Substitutions in an antibody Fv directed at a bacterial transcriptional regulator

Target sequence: MYTIIETEVFKRSAEPIWDEGERHEFITWIAGNPLGGDVIPGSGGLRKVRRYRMGMGKQGGTRVIYYNLLADGCIWLLIAYTKARFDNLPAAFLKQLKEELSDG

Starting Fv: VH: EVQLVESGGGLVQPGGSLRLSCAASGFPISKAKMSWVRQAPGKGLEWVSVINKDGSTNYADSVKGRFTISRHNSKNTLYLQMNSLRAEDTAVYYCARYYELRFVWGQGTTVTVSS VL: DIVMTQSPSFLSASVGDRVTITCRASQGVDHLLAWYQQKPGKAPKLLIYAAPLLDSGVPSRFSGSGSGTEFTLTISSLQPEDFATYYCQQIYDTNATTFGQGTKLEIK

Backbone model:
């Protein structure tokens, strides 16, 4: 089981989307499915996964951007969002999120 | 818990010098992006200086050549050395950490430059 | 430097009003914009960062929107404690971050 590291951005962005149970369910799932999301081209290894709930439309659901440091046993959760809140996250924004990861 | 506590403000004559301190807790200052921001009485917020994780620095034009930002890693403390002070440097000076797309601020310390 | 321009500079409103303050950047800053509230004699308080993200403990009547060059802060139903000065800040260039000139919100 990998260690899940929730960034402050993830906590703030997930809070209006998920209750505690939904957040815990996602954390449990991603800890067992680190490759469940797709690599974002040109991001230096950031991944995006979409999670749906029953009753949501095709454009519904929650996107999570995350980063795997699997050799270190860690998965970093960077941001959760709906399309209504962020239609697209530009490369400069993702770069700043990735720079939040500690190099040591 | 992240905390920033500024100190070292006071009354100083024009042309004088003063060193501000910012004691940091909850994170290692050696790996942090830190800034100073000031606010003159009745005025808006003005960024002053930054020190990056790699130690590189930048300054607002209004203070370049007169102010120096630095840190002491074992004391976990950020400094602003202010030389050749002018009346327009009178302000509250805030220490701030940039982390996860936001700034976290201290409470500020007041510098008054007056004859 | 990226110039941040707020409008209006001054706003008079009543308790219960919906209030909107705008911030315009001289170049695109993605979603990398913050909003602060400041009361006299106090340090600025972060309300919103990364354009729509509400800081912890900030009431839900505050909301932020926008991207690129145009951003808004909205207070859906003004409360007595909301009379303050509001600042936007671009966090796109953190080696030369800049602030708007401020919007003073006063009771009508």
């Amino acid at each position: 089981m990998y260690t899940i590291i929730e960034t402050e951005v993830f906590k703030r962005s997930a809070e209006p989307i998920w209750d505690e149970g939904e957040r815990h369910e996602f954390i449990t799932w991603i800890a067992g499915n680190p490759l469940g999301g797709d690599v974002i081209p040109g991001s230096g290894g950031l991944r995006k996964v979409r999670r749906y709930r029953m009753g949501m439309g095709k454009q519904g659901g929650t996107r999570v951007i995350y980063y795997n440091l699997l050799a270190d046993g860690c998965i970093w959760l960077l941001i959760a969002y709906t399309k209504a809140r962020f239609d697209n996250l530009p490369a400069a924004f993702l770069k700043q999120l990735k720079e939040e990861l500690s190099d040591g | 818990e992240v905390q920033l506590v500024e100190s070292g403000g006071g009354l100083v004559q024009p042309g004088g010098s003063l060193r501000l301190s910012c004691a940091a807790s909850g994170f290692p200052i050696s790996k942090a992006k830190m800034s100073w921001v000031r606010q003159a009485p009745g005025k808006g917020l003005e960024w002053v200086s930054v020190i990056n994780k790699d130690g590189s620095t930048n300054y607002a034009d209004s203070v370049k050549g007169r102010f120096t930002i630095s840190r002491h890693n074992s004391k976990n403390t950020l400094y602003l050395q202010m030389n050749s002070l002018r009346a327009e440097d009178t302000a509250v000076y805030y220490c701030a950490r940039y982390y996860e797309l936001r700034f976290v601020w201290g409470q500020g310390t007041t510098v008054t430059v007056s004859s | 430097d990226i110039v941040m321009t707020q409008s209006p500079s001054f706003l008079s409103a009543s308790v219960g009003d919906r209030v909107t303050i705008t911030c315009r950047a001289s170049q695109g800053v993605d979603h990398l914009l913050a909003w602060y509230q400041q009361k006299p004699g106090k340090a600025p308080k972060l309300l919103i960062y990364a354009a729509p993200l509400l800081d912890s403990g900030v009431p839900s009547r505050f909301s932020g929107s926008g991207s690129g060059t145009e951003f808004t802060l909205t207070i859906s139903s003004l409360q007595p404690e909301d009379f303050a000065t509001y600042y936007c800040q671009q966090i796109y260039d953190t080696n030369a971050t800049t602030f708007g000139q401020g919007t003073k919100l006063e009771i009508k």

The site on the regulator joins a helical stretch from Glu8 to Ser13, a loop from Arg85 to Pro90, and helical residues from Ala92 to Asp103. The prefixes H: and L: mark the antibody's heavy and light chains, each numbered sequentially, and unprefixed residues belong to the target. All structures and binding effects described here are computed predictions, not measurements.

Trial 1. Changing L:histidine 31 to arginine is predicted to be detrimental to binding, relative to the starting design. Both side chains lie against Phe86 and Phe93 from CDR-L1, but a flexible, charged arginine probably suits these rings less well than histidine does. H:Glu100 also loses its hydrogen bond to the Val9 backbone. Histidine stays.

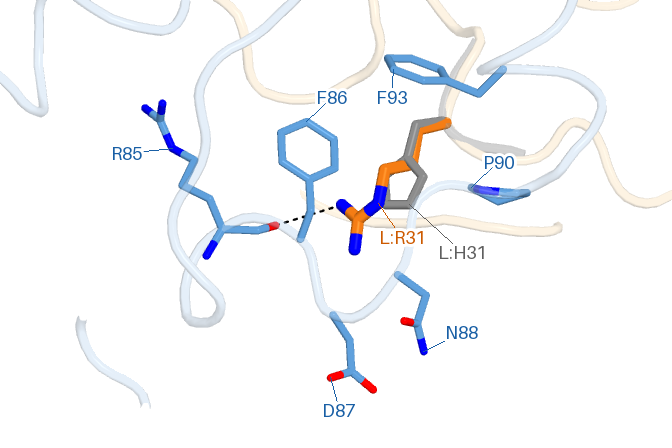
L:histidine 31 to arginine near Phe86 and Phe93, with the old side chain in gray, the new one in orange and target residues in blue. The close-ups each come from a single predicted structure, whose polar contacts are dashed; some don't hold up in repeat predictions, and the text doesn't count them.

Trial 2. Applied to the starting design, L:histidine 31 to tyrosine is predicted to benefit binding. Tyrosine keeps both phenylalanine contacts, reaches Pro90 and hydrogen bonds to the Asp87 backbone. Its larger ring plausibly covers more of this nonpolar patch while the hydroxyl finds a polar partner. Elsewhere, Asp103 gains a salt bridge with H:Arg97 and contact with H:Tyr99. This becomes the best design so far.

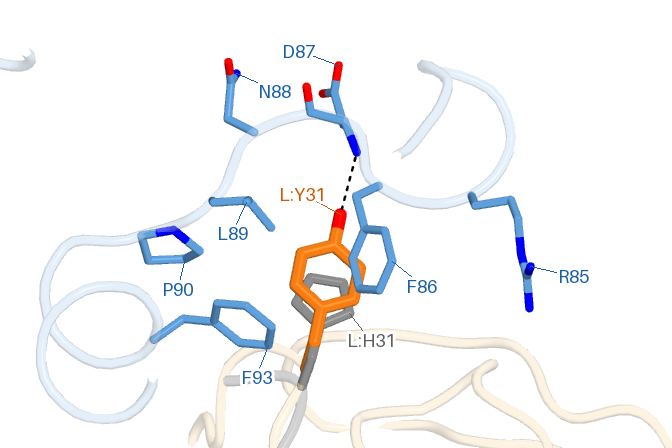
L:histidine 31 to tyrosine with Phe86, Asp87, Pro90 and Phe93.

Trial 3. If L:leucine 53 is changed to methionine, the prediction is essentially no change in binding. This CDR-L2 residue still rests on Ser13 and Phe86 and now reaches Arg12. H:Glu100 gains contact with Val9, while H:Arg97 and H:Tyr99 let go of Asp103. Either hydrophobic side chain seems adequate, and leucine is retained.

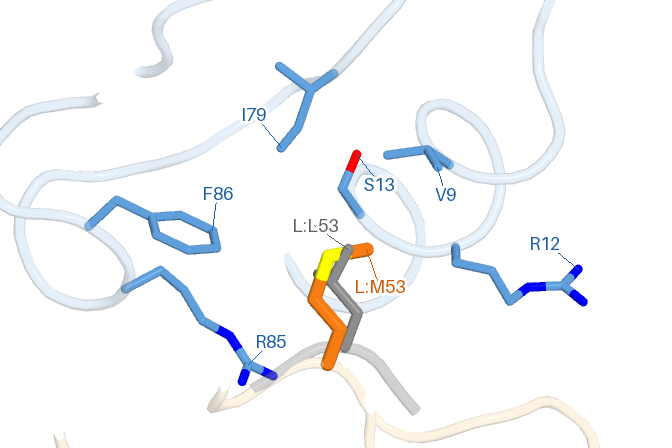
L:leucine 53 to methionine with Arg12, Ser13 and Phe86.

Trial 4. Relative to the best design so far, H:tyrosine 99 to asparagine is expected to be neutral for binding. The CDR-H3 tyrosine lies against Asp103, whereas asparagine only grazes the target's Glu100. A close approach between the like charges of H:Glu100 and target Glu100 also disappears. The effects may offset each other, or both may be minor. Tyrosine stays.

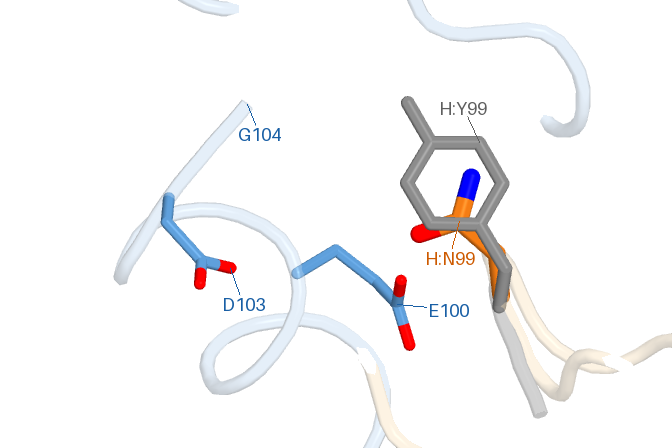
H:tyrosine 99 to asparagine near the target's Glu100 and Asp103.

Trial 5. In this binder, H:leucine 101 to tyrosine is predicted to weaken binding. Leucine sits among Val9, Phe93, Gln96 and Leu97, and tyrosine keeps these neighbors while adding hydrogen bonds to the backbone of Phe93 and Leu97. H:Glu100 gains contact with Val9, and H:Lys53 loses a hydrogen bond to Ser102. The largely nonpolar pocket may accommodate a bulky, hydroxyl-bearing ring poorly despite the added bonds. Leucine is kept.

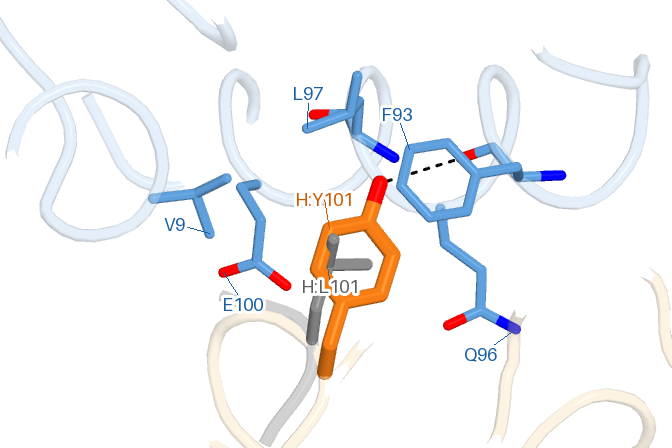
H:leucine 101 to tyrosine among Val9, Phe93, Gln96 and Leu97.

Trial 6. With H:lysine 53 changed to histidine, predicted binding stays about the same. In the best design so far, this CDR-H2 lysine hydrogen bonds to Ser102 and forms a salt bridge with Asp103. Histidine instead leans on Glu99 and Asp103, and H:Glu100 loses its bond to the Val9 backbone. The salt bridge therefore appears dispensable, but the substitution is not adopted.

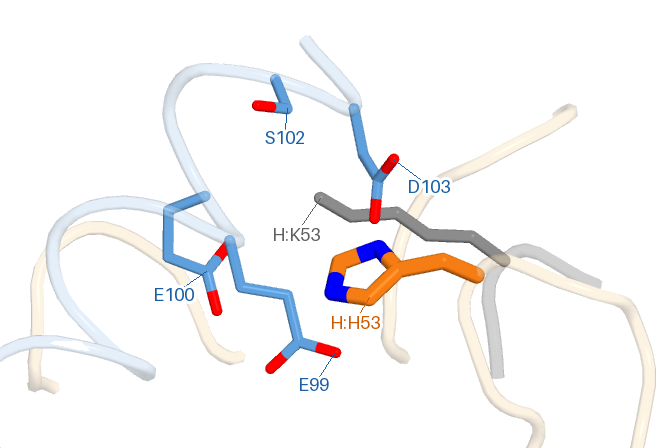
H:lysine 53 to histidine with Glu99, Ser102 and Asp103.

Trial 7. The substitution of L:isoleucine 91 to threonine is predicted to improve binding over the best design so far. Either residue hydrogen bonds to Gln96 through its own backbone in CDR-L3. H:Tyr98 now packs against Gln96, while H:Glu100 loses its bond to the Val9 backbone. The direct contacts do not explain the gain, though the smaller, polar side chain may help neighboring loops settle around Gln96. Threonine is carried forward alongside L:Tyr31.

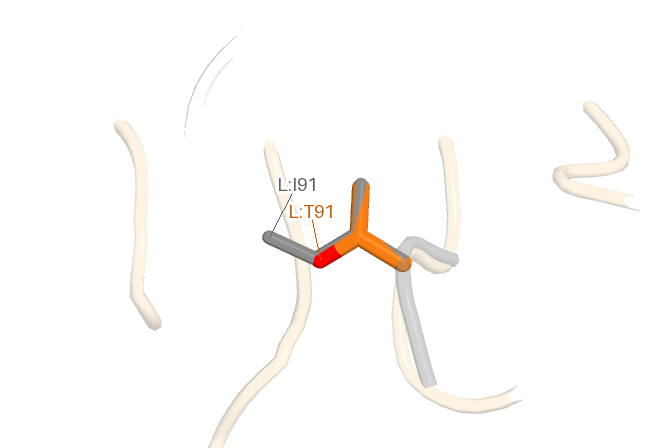
L:isoleucine 91 to threonine, with no target residue close enough to be drawn.

Trial 8. Applied to this updated design, L:tyrosine 49 to lysine is predicted to be detrimental to binding. This framework position touches Arg12 before and after. An aromatic ring can lie favorably against arginine, whereas lysine brings a like charge, which probably accounts for the loss. Tyrosine remains.

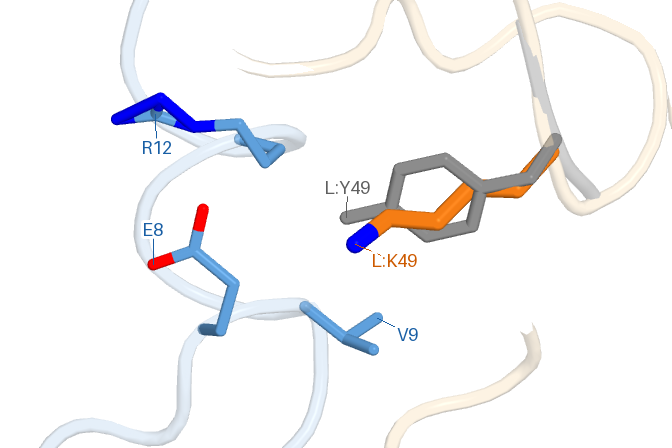
L:tyrosine 49 to lysine with Glu8, Val9 and Arg12.

Trial 9. If H:glutamate 100 is changed to tyrosine, the expected result is impaired binding. The CDR-H3 glutamate contacts Thr7, Glu8 and target Glu100 and hydrogen bonds to the Glu8 backbone. Tyrosine exchanges Glu8 for Val9 and forfeits that bond. The carboxylate seems to be a useful anchor despite its acidic neighbors, and it is retained.

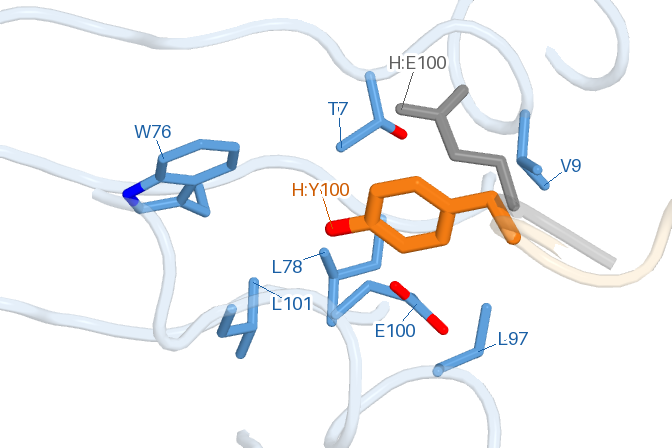
H:glutamate 100 to tyrosine with the target's Thr7, Val9 and Glu100.

Trial 10. Against the best design so far, L:leucine 32 to glutamate is expected to be strongly detrimental to binding. Leucine spans Phe93 and Gln96 from CDR-L1, but glutamate reaches only Phe93. L:Thr91 also loses its backbone bond to Gln96, and L:Tyr92 separates from Ala92. Placing a charge against the phenylalanine ring plausibly loosens this whole part of the interface. Leucine stays.

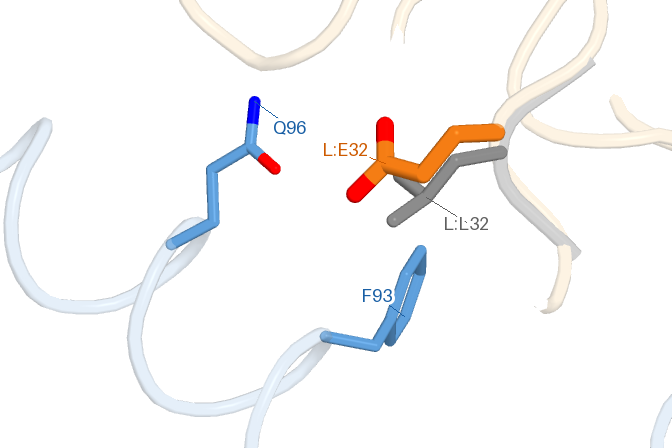
L:leucine 32 to glutamate with Phe93 and Gln96.

Trial 11. For this binder, L:tyrosine 31 to methionine is predicted to cause a large loss of binding. Methionine holds only Phe86, giving up Pro90, Phe93 and the bond to the Asp87 backbone, and L:Ser56 leaves Arg12. Taken with the histidine and arginine results, this suggests that ring shape and a well-placed hydroxyl matter more than hydrophobicity alone. Tyrosine is kept.

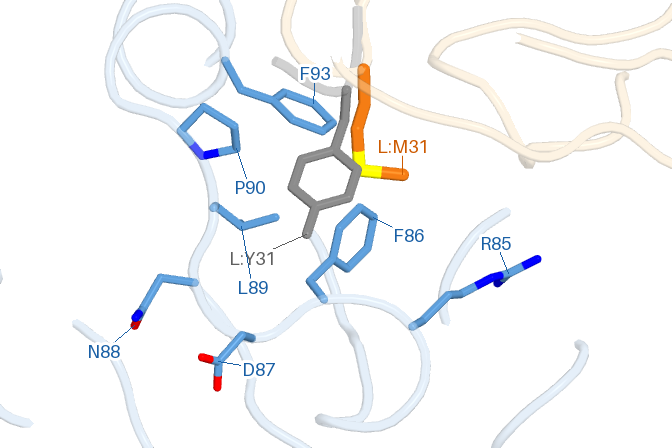
L:tyrosine 31 to methionine with Phe86, Asp87, Pro90 and Phe93.

Trial 12. If L:tyrosine 92 becomes isoleucine, no real change in binding is predicted. Both rest on Ala92 from CDR-L3, and the backbone of isoleucine adds a hydrogen bond to Gln96. The small alanine surface apparently does not require an aromatic partner. The design keeps tyrosine.

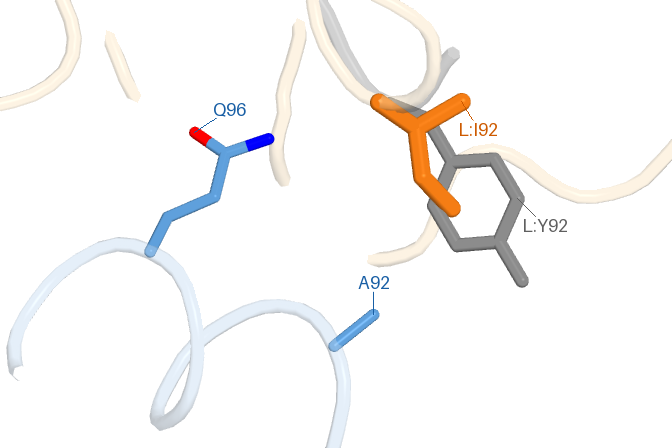
L:tyrosine 92 to isoleucine with Ala92 and Gln96.

Trial 13. Changing H:arginine 102 to tryptophan is predicted to weaken binding relative to the best design so far. Arginine only brushes Glu8, while tryptophan lies against Glu8, Val9 and Arg12. H:Glu100 gains packing and a hydrogen bond at Val9, and L:Asp55 forms a salt bridge with Arg12. However, H:Leu101 loses Gln96, and the bonds from L:Tyr31 to Asp87 and from the L:Pro52 backbone to Arg85 break. The bulky ring may shift the Fv toward one side of the site at the expense of the other. Arginine remains.

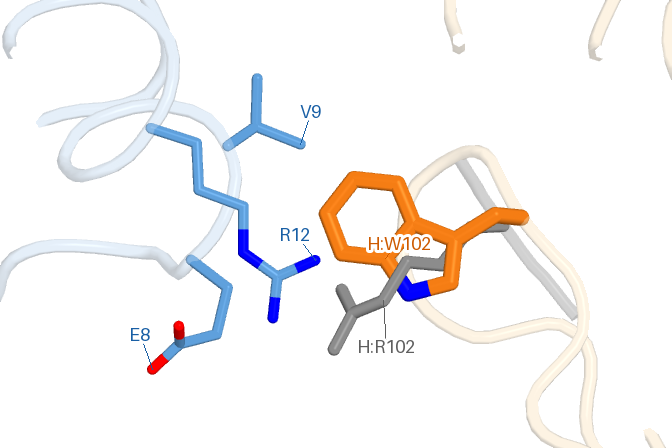
H:arginine 102 to tryptophan with Glu8, Val9 and Arg12.

Trial 14. Applied to the same design, H:glutamate 100 to valine is predicted to reduce binding. Valine touches Leu97 and target Glu100 but abandons Thr7 and Glu8. Contacts also lapse between H:Lys53 and Glu99, H:Leu101 and Leu97, and L:Ser56 and Arg12. Like tyrosine, valine fails to bond to the Glu8 backbone, which supports an anchoring role for glutamate. The substitution is dropped.

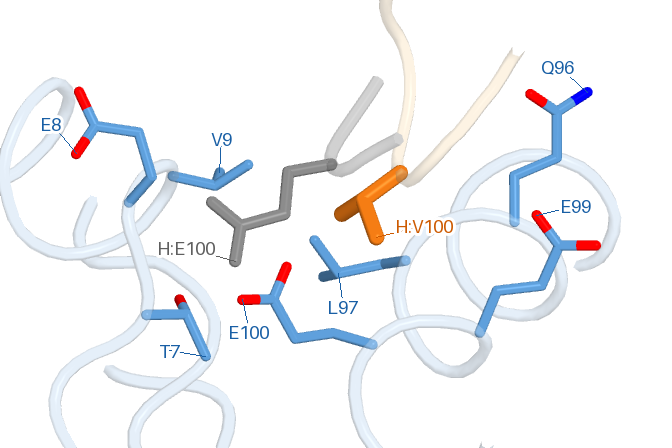
H:glutamate 100 to valine with the target's Thr7, Glu8, Leu97 and Glu100.

Trial 15. If L:aspartate 55 is changed to glutamine, binding is expected to be much the same. Both make only glancing contact with Arg12 from CDR-L2, so the negative charge probably contributes little. H:Glu100 regains its bond to the Val9 backbone, while L:Tyr49 loses contact with Arg12. Aspartate stays.

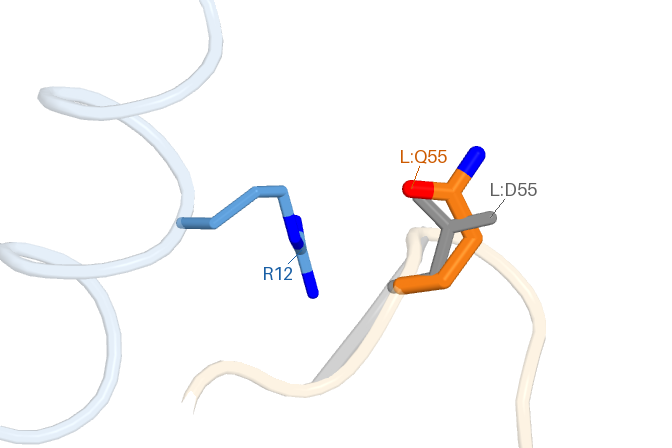
L:aspartate 55 to glutamine near Arg12.

Trial 16. Relative to the best design so far, L:aspartate 55 to serine is predicted to be neutral for binding. Serine also remains at the fringe of Arg12, and other contacts are unchanged. The position appears to tolerate polar side chains of differing size and charge. Aspartate is retained.

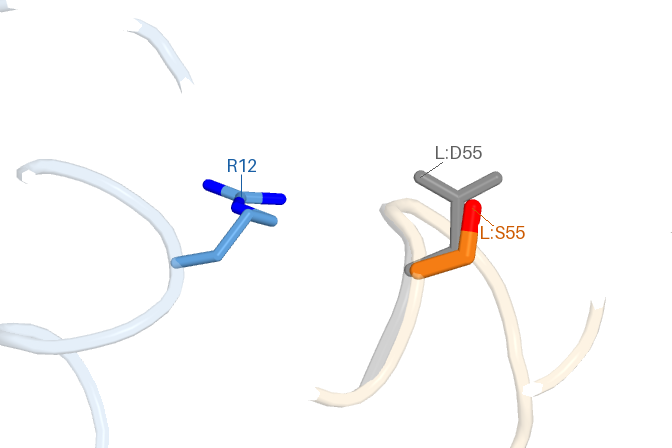
L:aspartate 55 to serine near Arg12.

The best design overall combines L:histidine 31 to tyrosine with L:isoleucine 91 to threonine. It is predicted to bind far better than the starting Fv, and its interface is modelled with confidence.

Final Fv: VH: EVQLVESGGGLVQPGGSLRLSCAASGFPISKAKMSWVRQAPGKGLEWVSVINKDGSTNYADSVKGRFTISRHNSKNTLYLQMNSLRAEDTAVYYCARYYELRFVWGQGTTVTVSS VL: DIVMTQSPSFLSASVGDRVTITCRASQGVDYLLAWYQQKPGKAPKLLIYAAPLLDSGVPSRFSGSGSGTEFTLTISSLQPEDFATYYCQQTYDTNATTFGQGTKLEIK

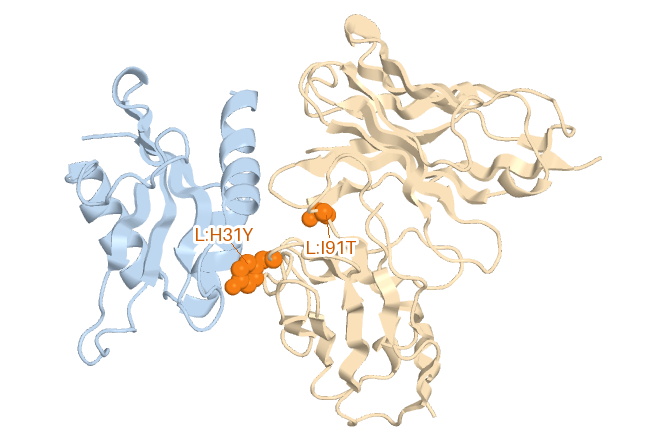
The final complex, with the target in pale blue, the binder in pale orange and the side chains that differ from the start as orange spheres.

For this target, the predictions favor close nonpolar packing around Phe86, Pro90 and Phe93, supported by hydrogen bonds to the target backbone and Gln96. They favor tyrosine at L:31 to cover that patch and reach Asp87, leucine at L:32 against Phe93, and leucine at H:101 in the pocket by Val9 and Leu97. They also prefer glutamate at H:100 for the Glu8 backbone, tyrosine at L:49 beside Arg12, and threonine over isoleucine at L:91. Positions H:53, H:99, L:53, L:55 and L:92 tolerate the alternatives tried. The predictions argue against charged side chains facing the phenylalanines, methionine at L:31, a positive charge at L:49, and bulky rings at H:100, H:101 or H:102, even where they add contacts.